Client: A tyrosine on one of my target's strands pairs its backbone with my nanobody's CDR3 loop. The target is the N-terminal region of a bifunctional DNA primase/polymerase.

Target sequence: MDTQVALNSAITDWLARAHPMPEHARAEWAVQGVALLPLGRQFAAVRIPGPLVHAALGSADEDVVAELLSLRLRGPVIHDHRSTGPTYYALIQWHAGLIWDRGETAPCLQGDTYLGVPHIDRREPPGTYWVTPPRYEGDLCRPQAVRDLIDAGCQQFSQADAPLPGPTRGGNRSRSLAGGAGSEEVTR

Starting nanobody: EVQLVESGGGLVQAGGSLRLSCAASGFTISNSYLYWYRQAPGKEREWVAAILSNGDTIYADSVKGRFTISRDNSKNTVYLQMNSLKPEDTAVYYCNVLRFIDAVIARSYWGQGTQVTVSS

The predicted pose of the binder on its target:
């Protein structure tokens, strides 16, 4: 049916307008299925470690995660798998990125950063794909919903006494906690 | 520290040729997206040519067939060969590199630019 094709075309055009040269983004999608789009112009991206998402949702099953993220965030989410494990990118309005207040746990990428955005039809592994694609042009996750998801995941890790996998080269933040879990050898 | 330095600009008559170079330091260009942009006086910066991560090249319509982008990984340098130059090619030419810091995350770096002036 032409309606879905027209909708996907409108979404793709909207995504491409994030790039100062939209035809370049289209060429990248055509050649390799992923286009590098600048953040901070039409949208920003919150980078959320996969284990945090899975803890918040109570599942790591791809179909369950996609369904629950669609219900919870009501906006576009990209998945990619890194050497450190699965990572989710929730797209939010760029203004919210400027005042983002969960950066210690889930940084908001913006400004001088580009994100690999998959072609609208890429919905499954391997590689970078949409967990929940935009439903229409301009579709974005609500920033508060993303914060609520992050908070829920953090709360589960605190109660489970499990370390939160770092999204980057580690650093000095540790998610392991001594509360309730019983024996721990070292936490400082 | 990432640094990009363009060179090879100058004054040339219409129909002539120039080769621009962009030498990178502080990272290797082998897995980066490589671009040339240009900006004429009073106009917005426009894209000219790119090398994608898979090595494919793409060009703006206004330069297709006249310009060739290439790279030399051993010299950590990207080039723009410009042939059949026209007065409308007059601009400051900028090297732009998208350096991957992660599988799907890249940062954008720009050179200082090199002037190309094409006289009729």
């Amino acid at each position: 049916m032409d309606t879905q094709v027209a909708l996907n075309s409108a979404i793709t055009d909207w995504l491409a307008r994030a790039h100062p040269m939209p035809e370049h983004a289209r060429a990248e999608w055509a050649v390799q299925g992923v286009a590098l789009l600048p953040l901070g112009r039409q949208f920003a991206a919150v980078r959320i470690p996969g284990p945090l998402v899975h803890a918040a949702l109570g599942s790591a099953d791809e179909d369950v995660v996609a369904e629950l993220l669609s219900l919870r965030l009501r906006g576009p989410v990209i998945h990619d798998h890194r050497s450190t494990g699965p990572t989710y990118y929730a797209l939010i309005q760029w203004h919210a990125g400027l005042i983002w207040d969960r950066g210690e746990t889930a940084p908001c990428l913006q400004g001088d950063t580009y994100l690999g955005v998959p072609h609208i039809d890429r919905r499954e592994p391997p590689g970078t794909y949409w967990v929940t694609p935009p439903r229409y042009e301009g579709d974005l996750c609500r920033p508060q919903a993303v914060r609520d998801l992050i908070d829920a995941g953090c709360q589960q890790f605190s109660q489970a006494d499990a370390p939160l996998p770092g999204p980057t080269r580690g650093g000095n933040r540790s998610r392991s906690l001594a509360g309730g879990a019983g024996s721990e050898e070292v936490t400082r | 520290e990432v640094q990009l330095v363009e060179s090879g600009g100058g004054l040339v008559q219409a129909g002539g040729s120039l080769r621009l170079s962009c030498a990178a330091s502080g990272f290797t260009i082998s897995n980066s997206y490589l671009y040339w942009y240009r900006q004429a006086p009073g106009k917005e910066r426009e894209w000219v040519a790119a090398i994608l991560s898979n090595g494919d090249t793409i060009y703006a319509d206004s330069v297709k067939g006249r310009f060739t982008i290439s790279r030399d990984n051993s010299k950590n340098t990207v080039y723009l060969q410009m042939n059949s130059l026209k007065p409308e090619d007059t601009a400051v030419y900028y090297c732009n590199v998208l350096r991957f810091i992660d599988a799907v995350i890249a940062r954008s770096y720009w050179g200082q630019g090199t002037q190309v002036t094409v006289s009729s």

Consultant: That is target Tyr114, numbering each chain sequentially, without an antibody scheme. CDR3 lies along these strands, while CDR1 and CDR2 meet a helix running through target His24 and Gln32. None of these binders has been made or tested; all structures and outcomes are computed.

Client: With the starting nanobody as the current lead, does Leu52Ile leave the target bound more firmly?

Consultant: No, just as firmly, by prediction. Either isomer in this CDR2 position rests against target Glu28 and Val31.

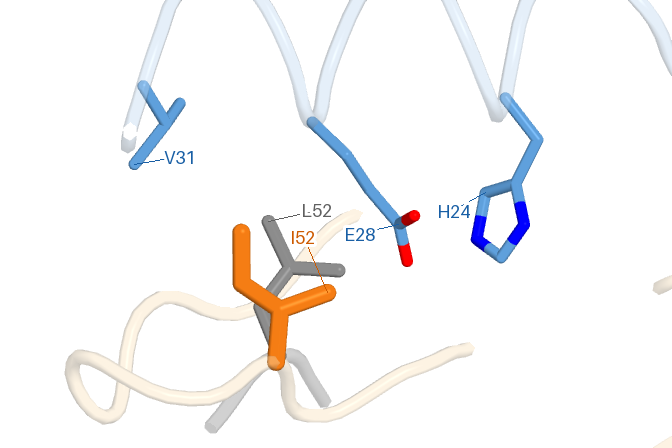
Leu52Ile beside target Glu28 and Val31, with the old side chain gray, the new orange and target residues blue. The close-ups each come from a single predicted structure, whose polar contacts are dashed; a bond that most other predictions lack is treated as absent in the text.

Client: Is the binder worse after Tyr33Leu and Ile105Tyr?

Consultant: Yes, it is predicted to bind worse. In CDR1, Tyr33 normally hydrogen-bonds to target Gln32, while CDR3's Ile105 nestles against target Tyr89 and Leu109. The mutant has no reliable pose, so the cause is unclear.

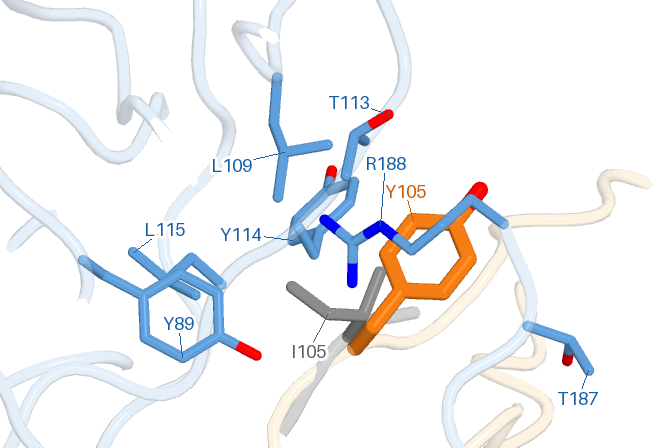
Ile105Tyr near target Tyr89 and Leu109.

Client: Do Tyr35Asn, Ser53Gly and Leu98Tyr strengthen its hold?

Consultant: No, predicted binding stays roughly level. CDR1's Asn35 trades a hydrogen bond to target Glu28 for one to His24. Gly53 gives up the bond to target Gln32, and Tyr98, in CDR3, still covers target Leu36 and Tyr114.

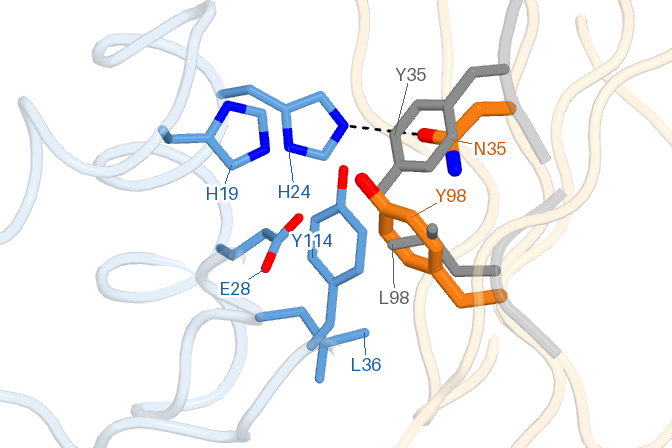
Leu98Tyr and Tyr35Asn with target His24, Glu28, Leu36 and Tyr114.

Client: Explain what Tyr35Arg with Ile105Asn does.

Consultant: It impairs predicted binding. The new contacts are uncertain, but a charge replaces the ring against target His24, and a polar amide may suit target Tyr89 and Leu109 poorly.

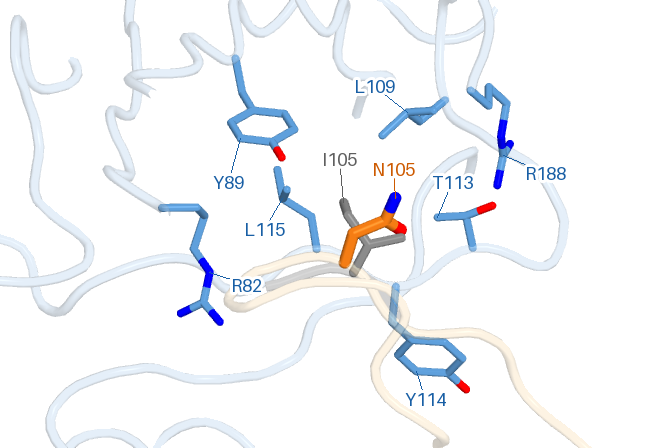
Ile105Asn near target Tyr89 and Leu109.

Client: Are Leu52Met, Ser53Leu and Ala106Ile bad news?

Consultant: Yes, very bad news in the prediction, with no trustworthy pose. Binder Ala106 is the backbone partner of target Tyr114, and a larger side chain might crowd that pairing, though the CDR2 mutations could also be responsible.

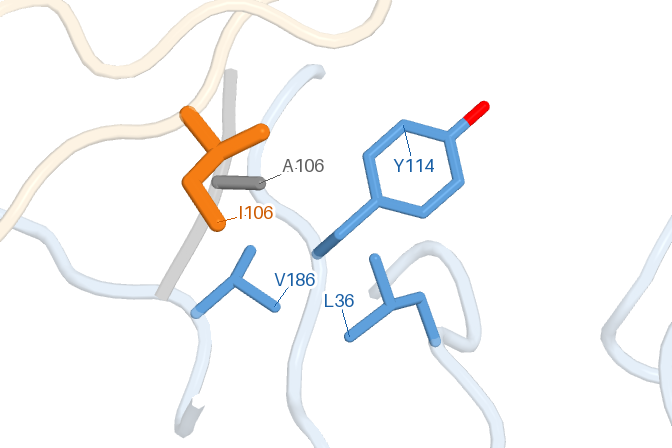
Ala106Ile beside target Leu36 and Tyr114.

Client: Do Tyr35Ser, Leu98Tyr and Ala106Val make it stick better?

Consultant: No, predicted binding is far worse, and the pose is unresolved. Tyr98 is tolerated in an earlier mutant, so I suspect losing the ring against target His24, or adding a branched side chain by target Tyr114.

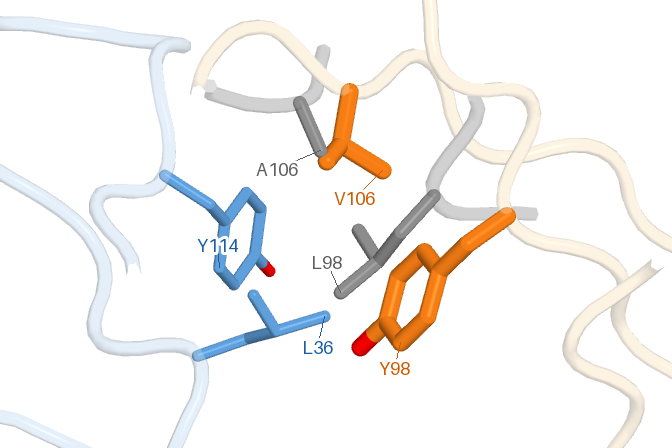
Ala106Val and Leu98Tyr beside target Leu36 and Tyr114.

Client: Does Ser108Lys leave the target held more firmly?

Consultant: No, less firmly, as modelled. This CDR3 position keeps touching target Tyr114 but loses its backbone hydrogen bond to Asp112. Lysine forms no salt bridge in exchange, and its length may disturb the loop.

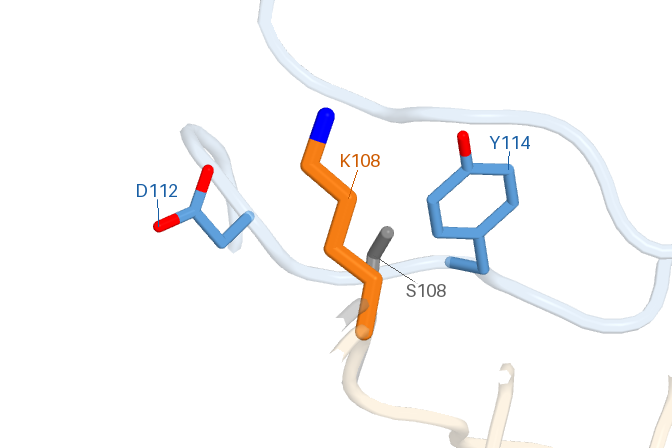
Ser108Lys with target Asp112 and Tyr114.

Client: Is the binder worse with Asn54Trp, Ala106Leu and Arg107His?

Consultant: Yes, it is expected to bind worse. Binder Asn54 and Arg107 originally only graze the target, which makes extra bulk beside target Tyr114 a suspect again. Without a dependable pose, that remains a guess.

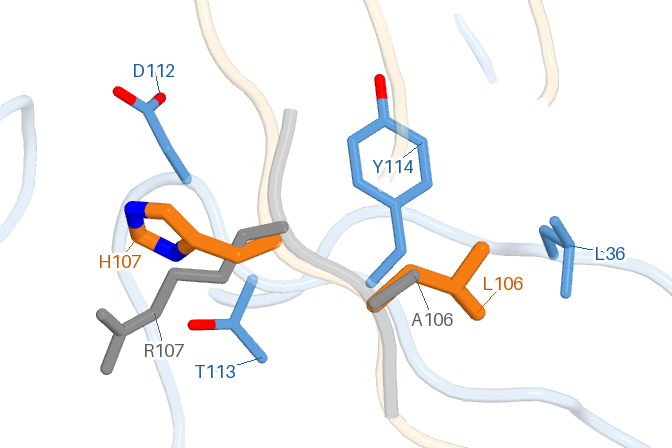
Ala106Leu and Arg107His near target Leu36, Asp112, Thr113 and Tyr114.

Client: Do Asp102Glu and Arg107Lys strengthen the hold?

Consultant: Yes, they strengthen predicted binding, and this mutant becomes the current lead. In CDR3, Asp102 bridges target Arg47 and Arg82, whereas the longer Glu102 settles against Arg47 alone. Lys107 gains a salt bridge to target Asp112. Better-placed charges probably help, but neither mutation is isolated.

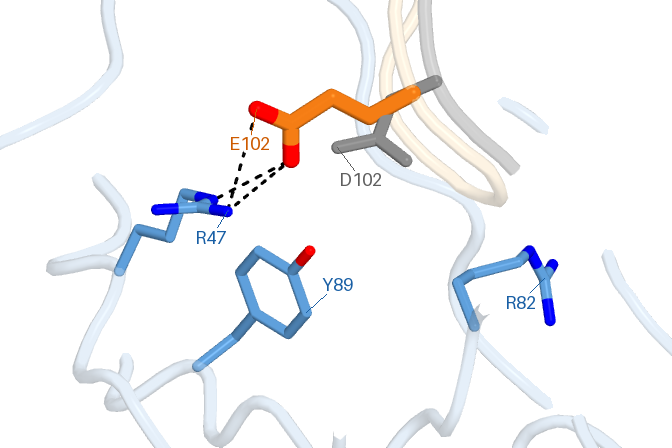
Asp102Glu with target Arg47 and Arg82.

Client: What does Val104Ala do to that new lead?

Consultant: It impairs computed binding. Binder Val104 fits among target Asp80, Tyr89 and Thr128. Alanine keeps the backbone bond to target Gly116 but no longer reaches Tyr89 or Thr128, suggesting an underfilled pocket.

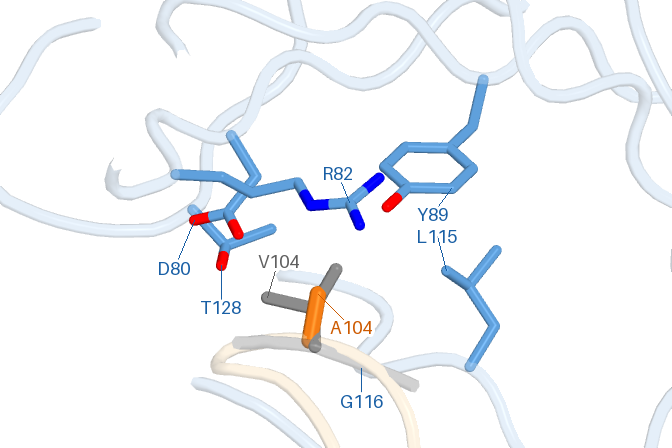
Val104Ala among target Asp80, Tyr89, Gly116 and Thr128.

Client: Are Tyr33Thr, Tyr35Asn and Ser108Ala bad news?

Consultant: Neither good nor bad, by prediction. Thr33 and Ala108 largely withdraw from the target, while Asn35 bonds to target His24 and binder Ala106 gains contact with target Leu36. The backbone bond from position 108 to target Asp112 seems dispensable here, so its loss may not fully explain Ser108Lys.

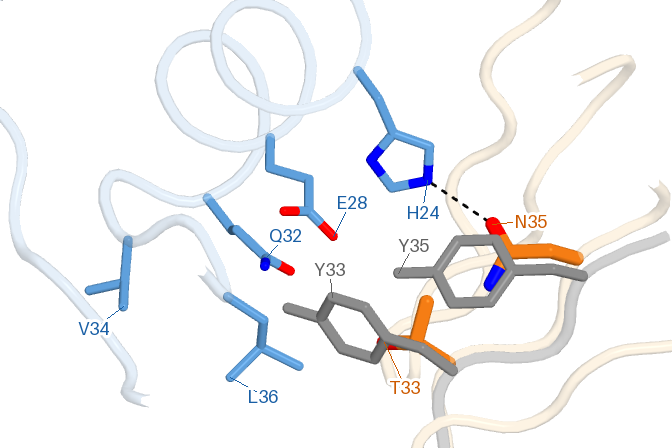
Tyr33Thr and Tyr35Asn with target His24, Glu28, Gln32 and Leu36.

Client: Do Leu52Asp, Leu98Ile and Ser108Ala make it stick better?

Consultant: No, they make predicted binding much worse. Asp52 loses its hold on target Glu28 and Val31, plausibly through repulsion between acids. Ile98 loses target Leu36, and binder Tyr33 slips off Glu28. Ala108 keeps serine's contacts, making it the least likely cause.

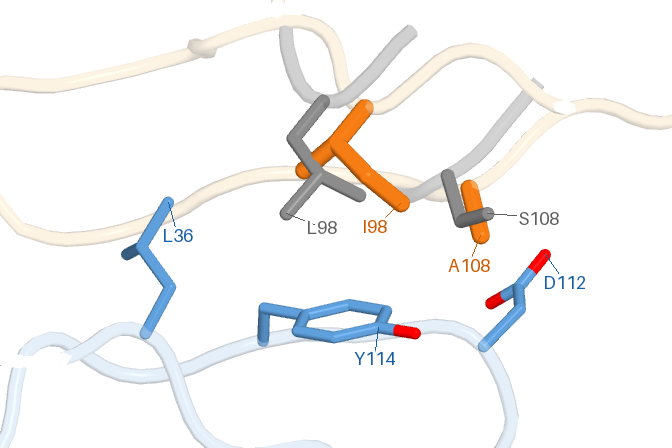
Leu98Ile and Ser108Ala with target Leu36, Asp112 and Tyr114.

Client: Is the target bound more firmly with Ala103Pro and Ile105Leu?

Consultant: No, about as firmly, in the model. Pro103 still touches target Arg82 but loses the backbone hydrogen bond to it, while Leu105 extends its nonpolar contact to target Leu115. These effects may cancel.

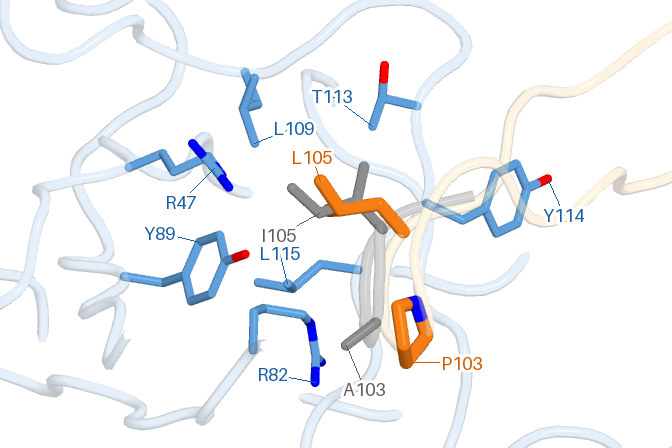
Ile105Leu and Ala103Pro near target Arg82, Tyr89, Leu109 and Leu115.

Client: Is it a worse binder after Tyr35Asn, Val104Leu and Ala106Ile?

Consultant: Yes, it is predicted to bind far worse, with no settled pose. Asn35 is tolerated elsewhere, so I suspect crowding where binder positions 104 and 106 pair with target Gly116 and Tyr114.

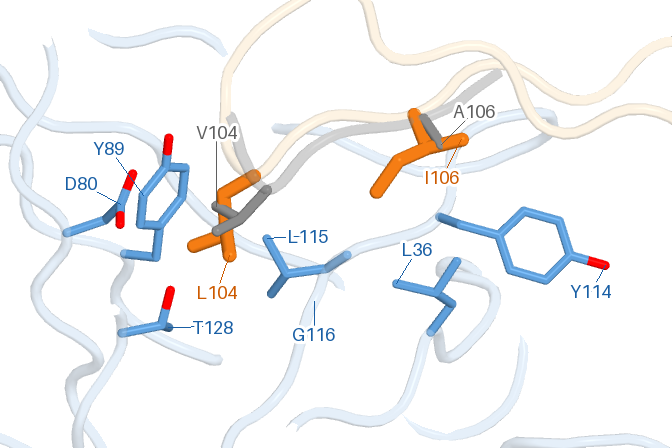
Val104Leu and Ala106Ile near target Tyr89, Tyr114 and Gly116.

Client: Do Leu52Phe and Ala106Gly strengthen its grip?

Consultant: No, modelled binding gets weaker. Phe52 adds contact with target Ala27, and Gly106 keeps the backbone bond to target Tyr114, so the contacts do not explain it. Glycine may make CDR3 too flexible.

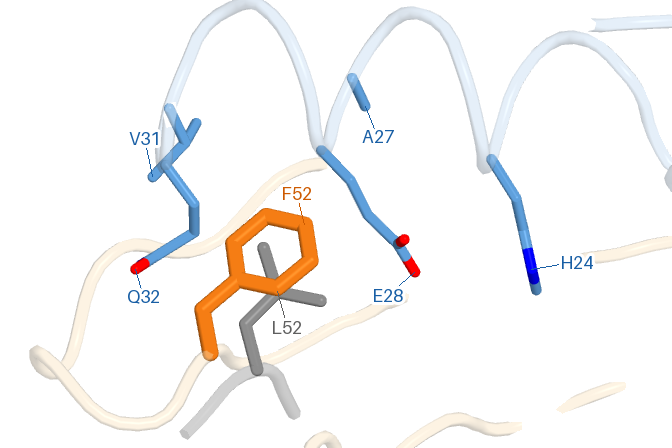
Leu52Phe with target Ala27, Glu28 and Val31.

Client: Explain what Leu98Met does.

Consultant: It greatly enhances predicted binding and becomes the current lead. Methionine touches target Leu36 and Tyr114, as leucine does, but the surroundings shift. Framework Tyr37 gains a hydrogen bond to target His24, framework Trp47 meets target Ala27, and binder Leu52 leaves target Glu28 and Val31. The flexible, unbranched chain may let the nanobody seat better.

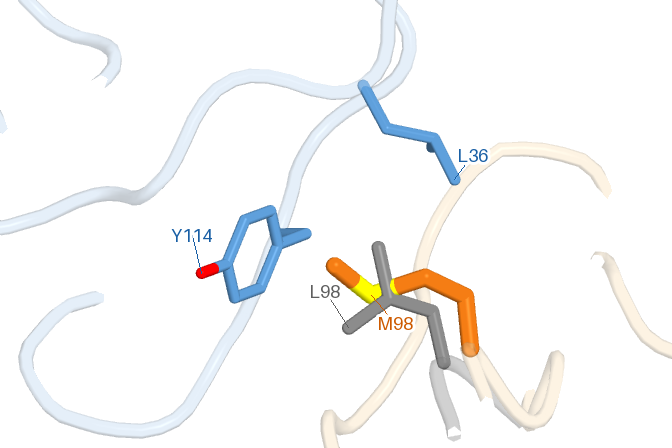
Leu98Met with target Leu36 and Tyr114.

Client: Are Tyr33Gly and Ala106Pro bad news for that lead?

Consultant: Yes, very bad news by prediction, and the pose is uncertain. Gly33 has no side chain to meet target Gln32 and Leu36. Proline lacks an amide hydrogen, which could break the backbone pairing with target Tyr114.

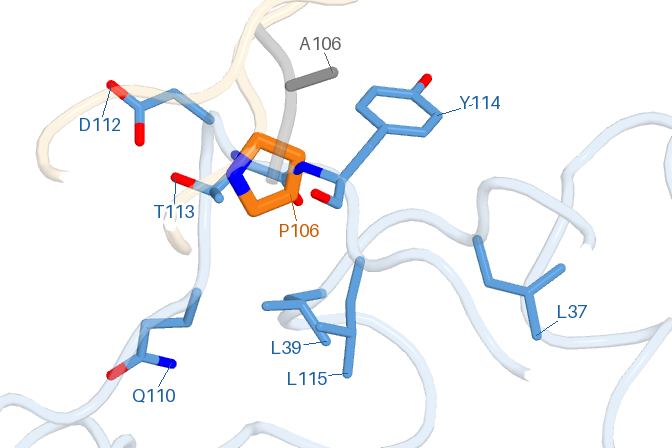
Ala106Pro, laid onto the current lead's pose, near target Thr113, Tyr114 and Leu115.

Client: Do Tyr33Asn, Asp56Tyr and Ile105Leu make it stick better?

Consultant: Yes, they improve predicted binding, so all are carried forward. Asn33 drops the bond to target Gln32 and only brushes the surface. In CDR2, Tyr56 covers target Val31 and Gln32, where aspartate touches only Val31. Leu105 adds target Thr113 and Leu115 to its neighbours. Broader packing is a plausible reason, though no single mutation can take the credit.

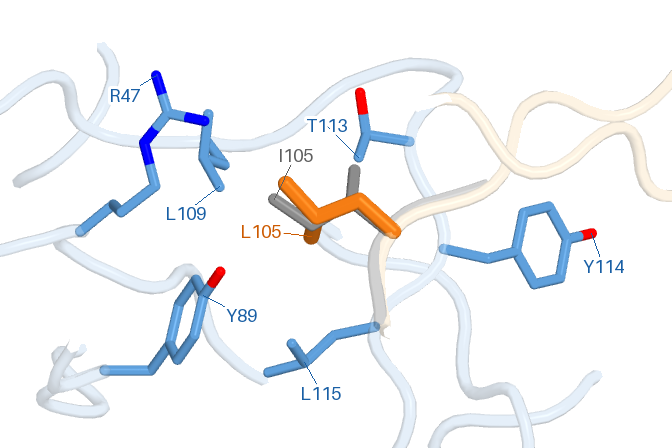
Ile105Leu with target Tyr89, Leu109, Thr113 and Leu115.

Client: Which design is best overall?

Consultant: That last mutant, which carries Tyr33Asn, Asp56Tyr, Leu98Met, Asp102Glu, Ile105Leu and Arg107Lys. It is predicted to bind far better than the start, with a confidently modelled interface.

Its sequence: EVQLVESGGGLVQAGGSLRLSCAASGFTISNSNLYWYRQAPGKEREWVAAILSNGYTIYADSVKGRFTISRDNSKNTVYLQMNSLKPEDTAVYYCNVMRFIEAVLAKSYWGQGTQVTVSS

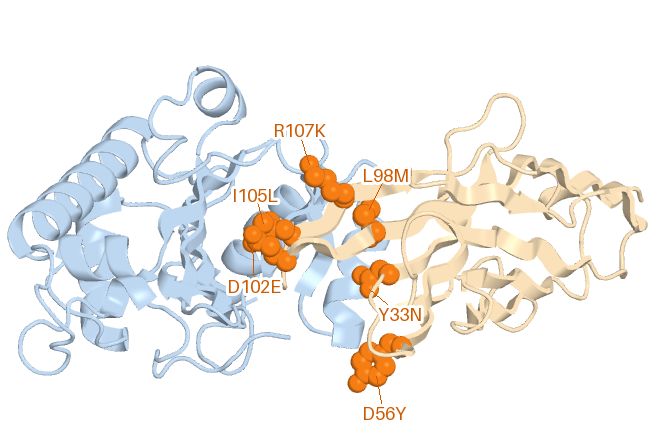
The final complex, with the target pale blue, the binder pale orange and side chains that differ from the start as orange spheres.

Client: What does this target want from a binder?

Consultant: The predictions favor a CDR3 that pairs its backbone with target Tyr114 and Gly116, using valine at binder position 104 and alanine at 106. Around that, they favor Met98 and Phe100 against target Leu36, an aliphatic residue at 105 against target Tyr89 and Leu109, and Glu102 facing target Arg47. Lys107 accompanies that glutamate, though it ends up bonded to target Thr113 rather than Asp112.

On the helix, they favor aromatics: binder Tyr35, Tyr37 and Trp47 around target His24, and Tyr56 over target Val31 and Gln32. Position 33 can do without its ring, and 35 can accept asparagine.

Avoid alanine at 104 and lysine at 108, each of which weakens predicted binding alone. Be wary of replacing Ala106, enlarging Val104, or placing an acid at 52 or a polar group at 105, although those warnings rest on combined mutations.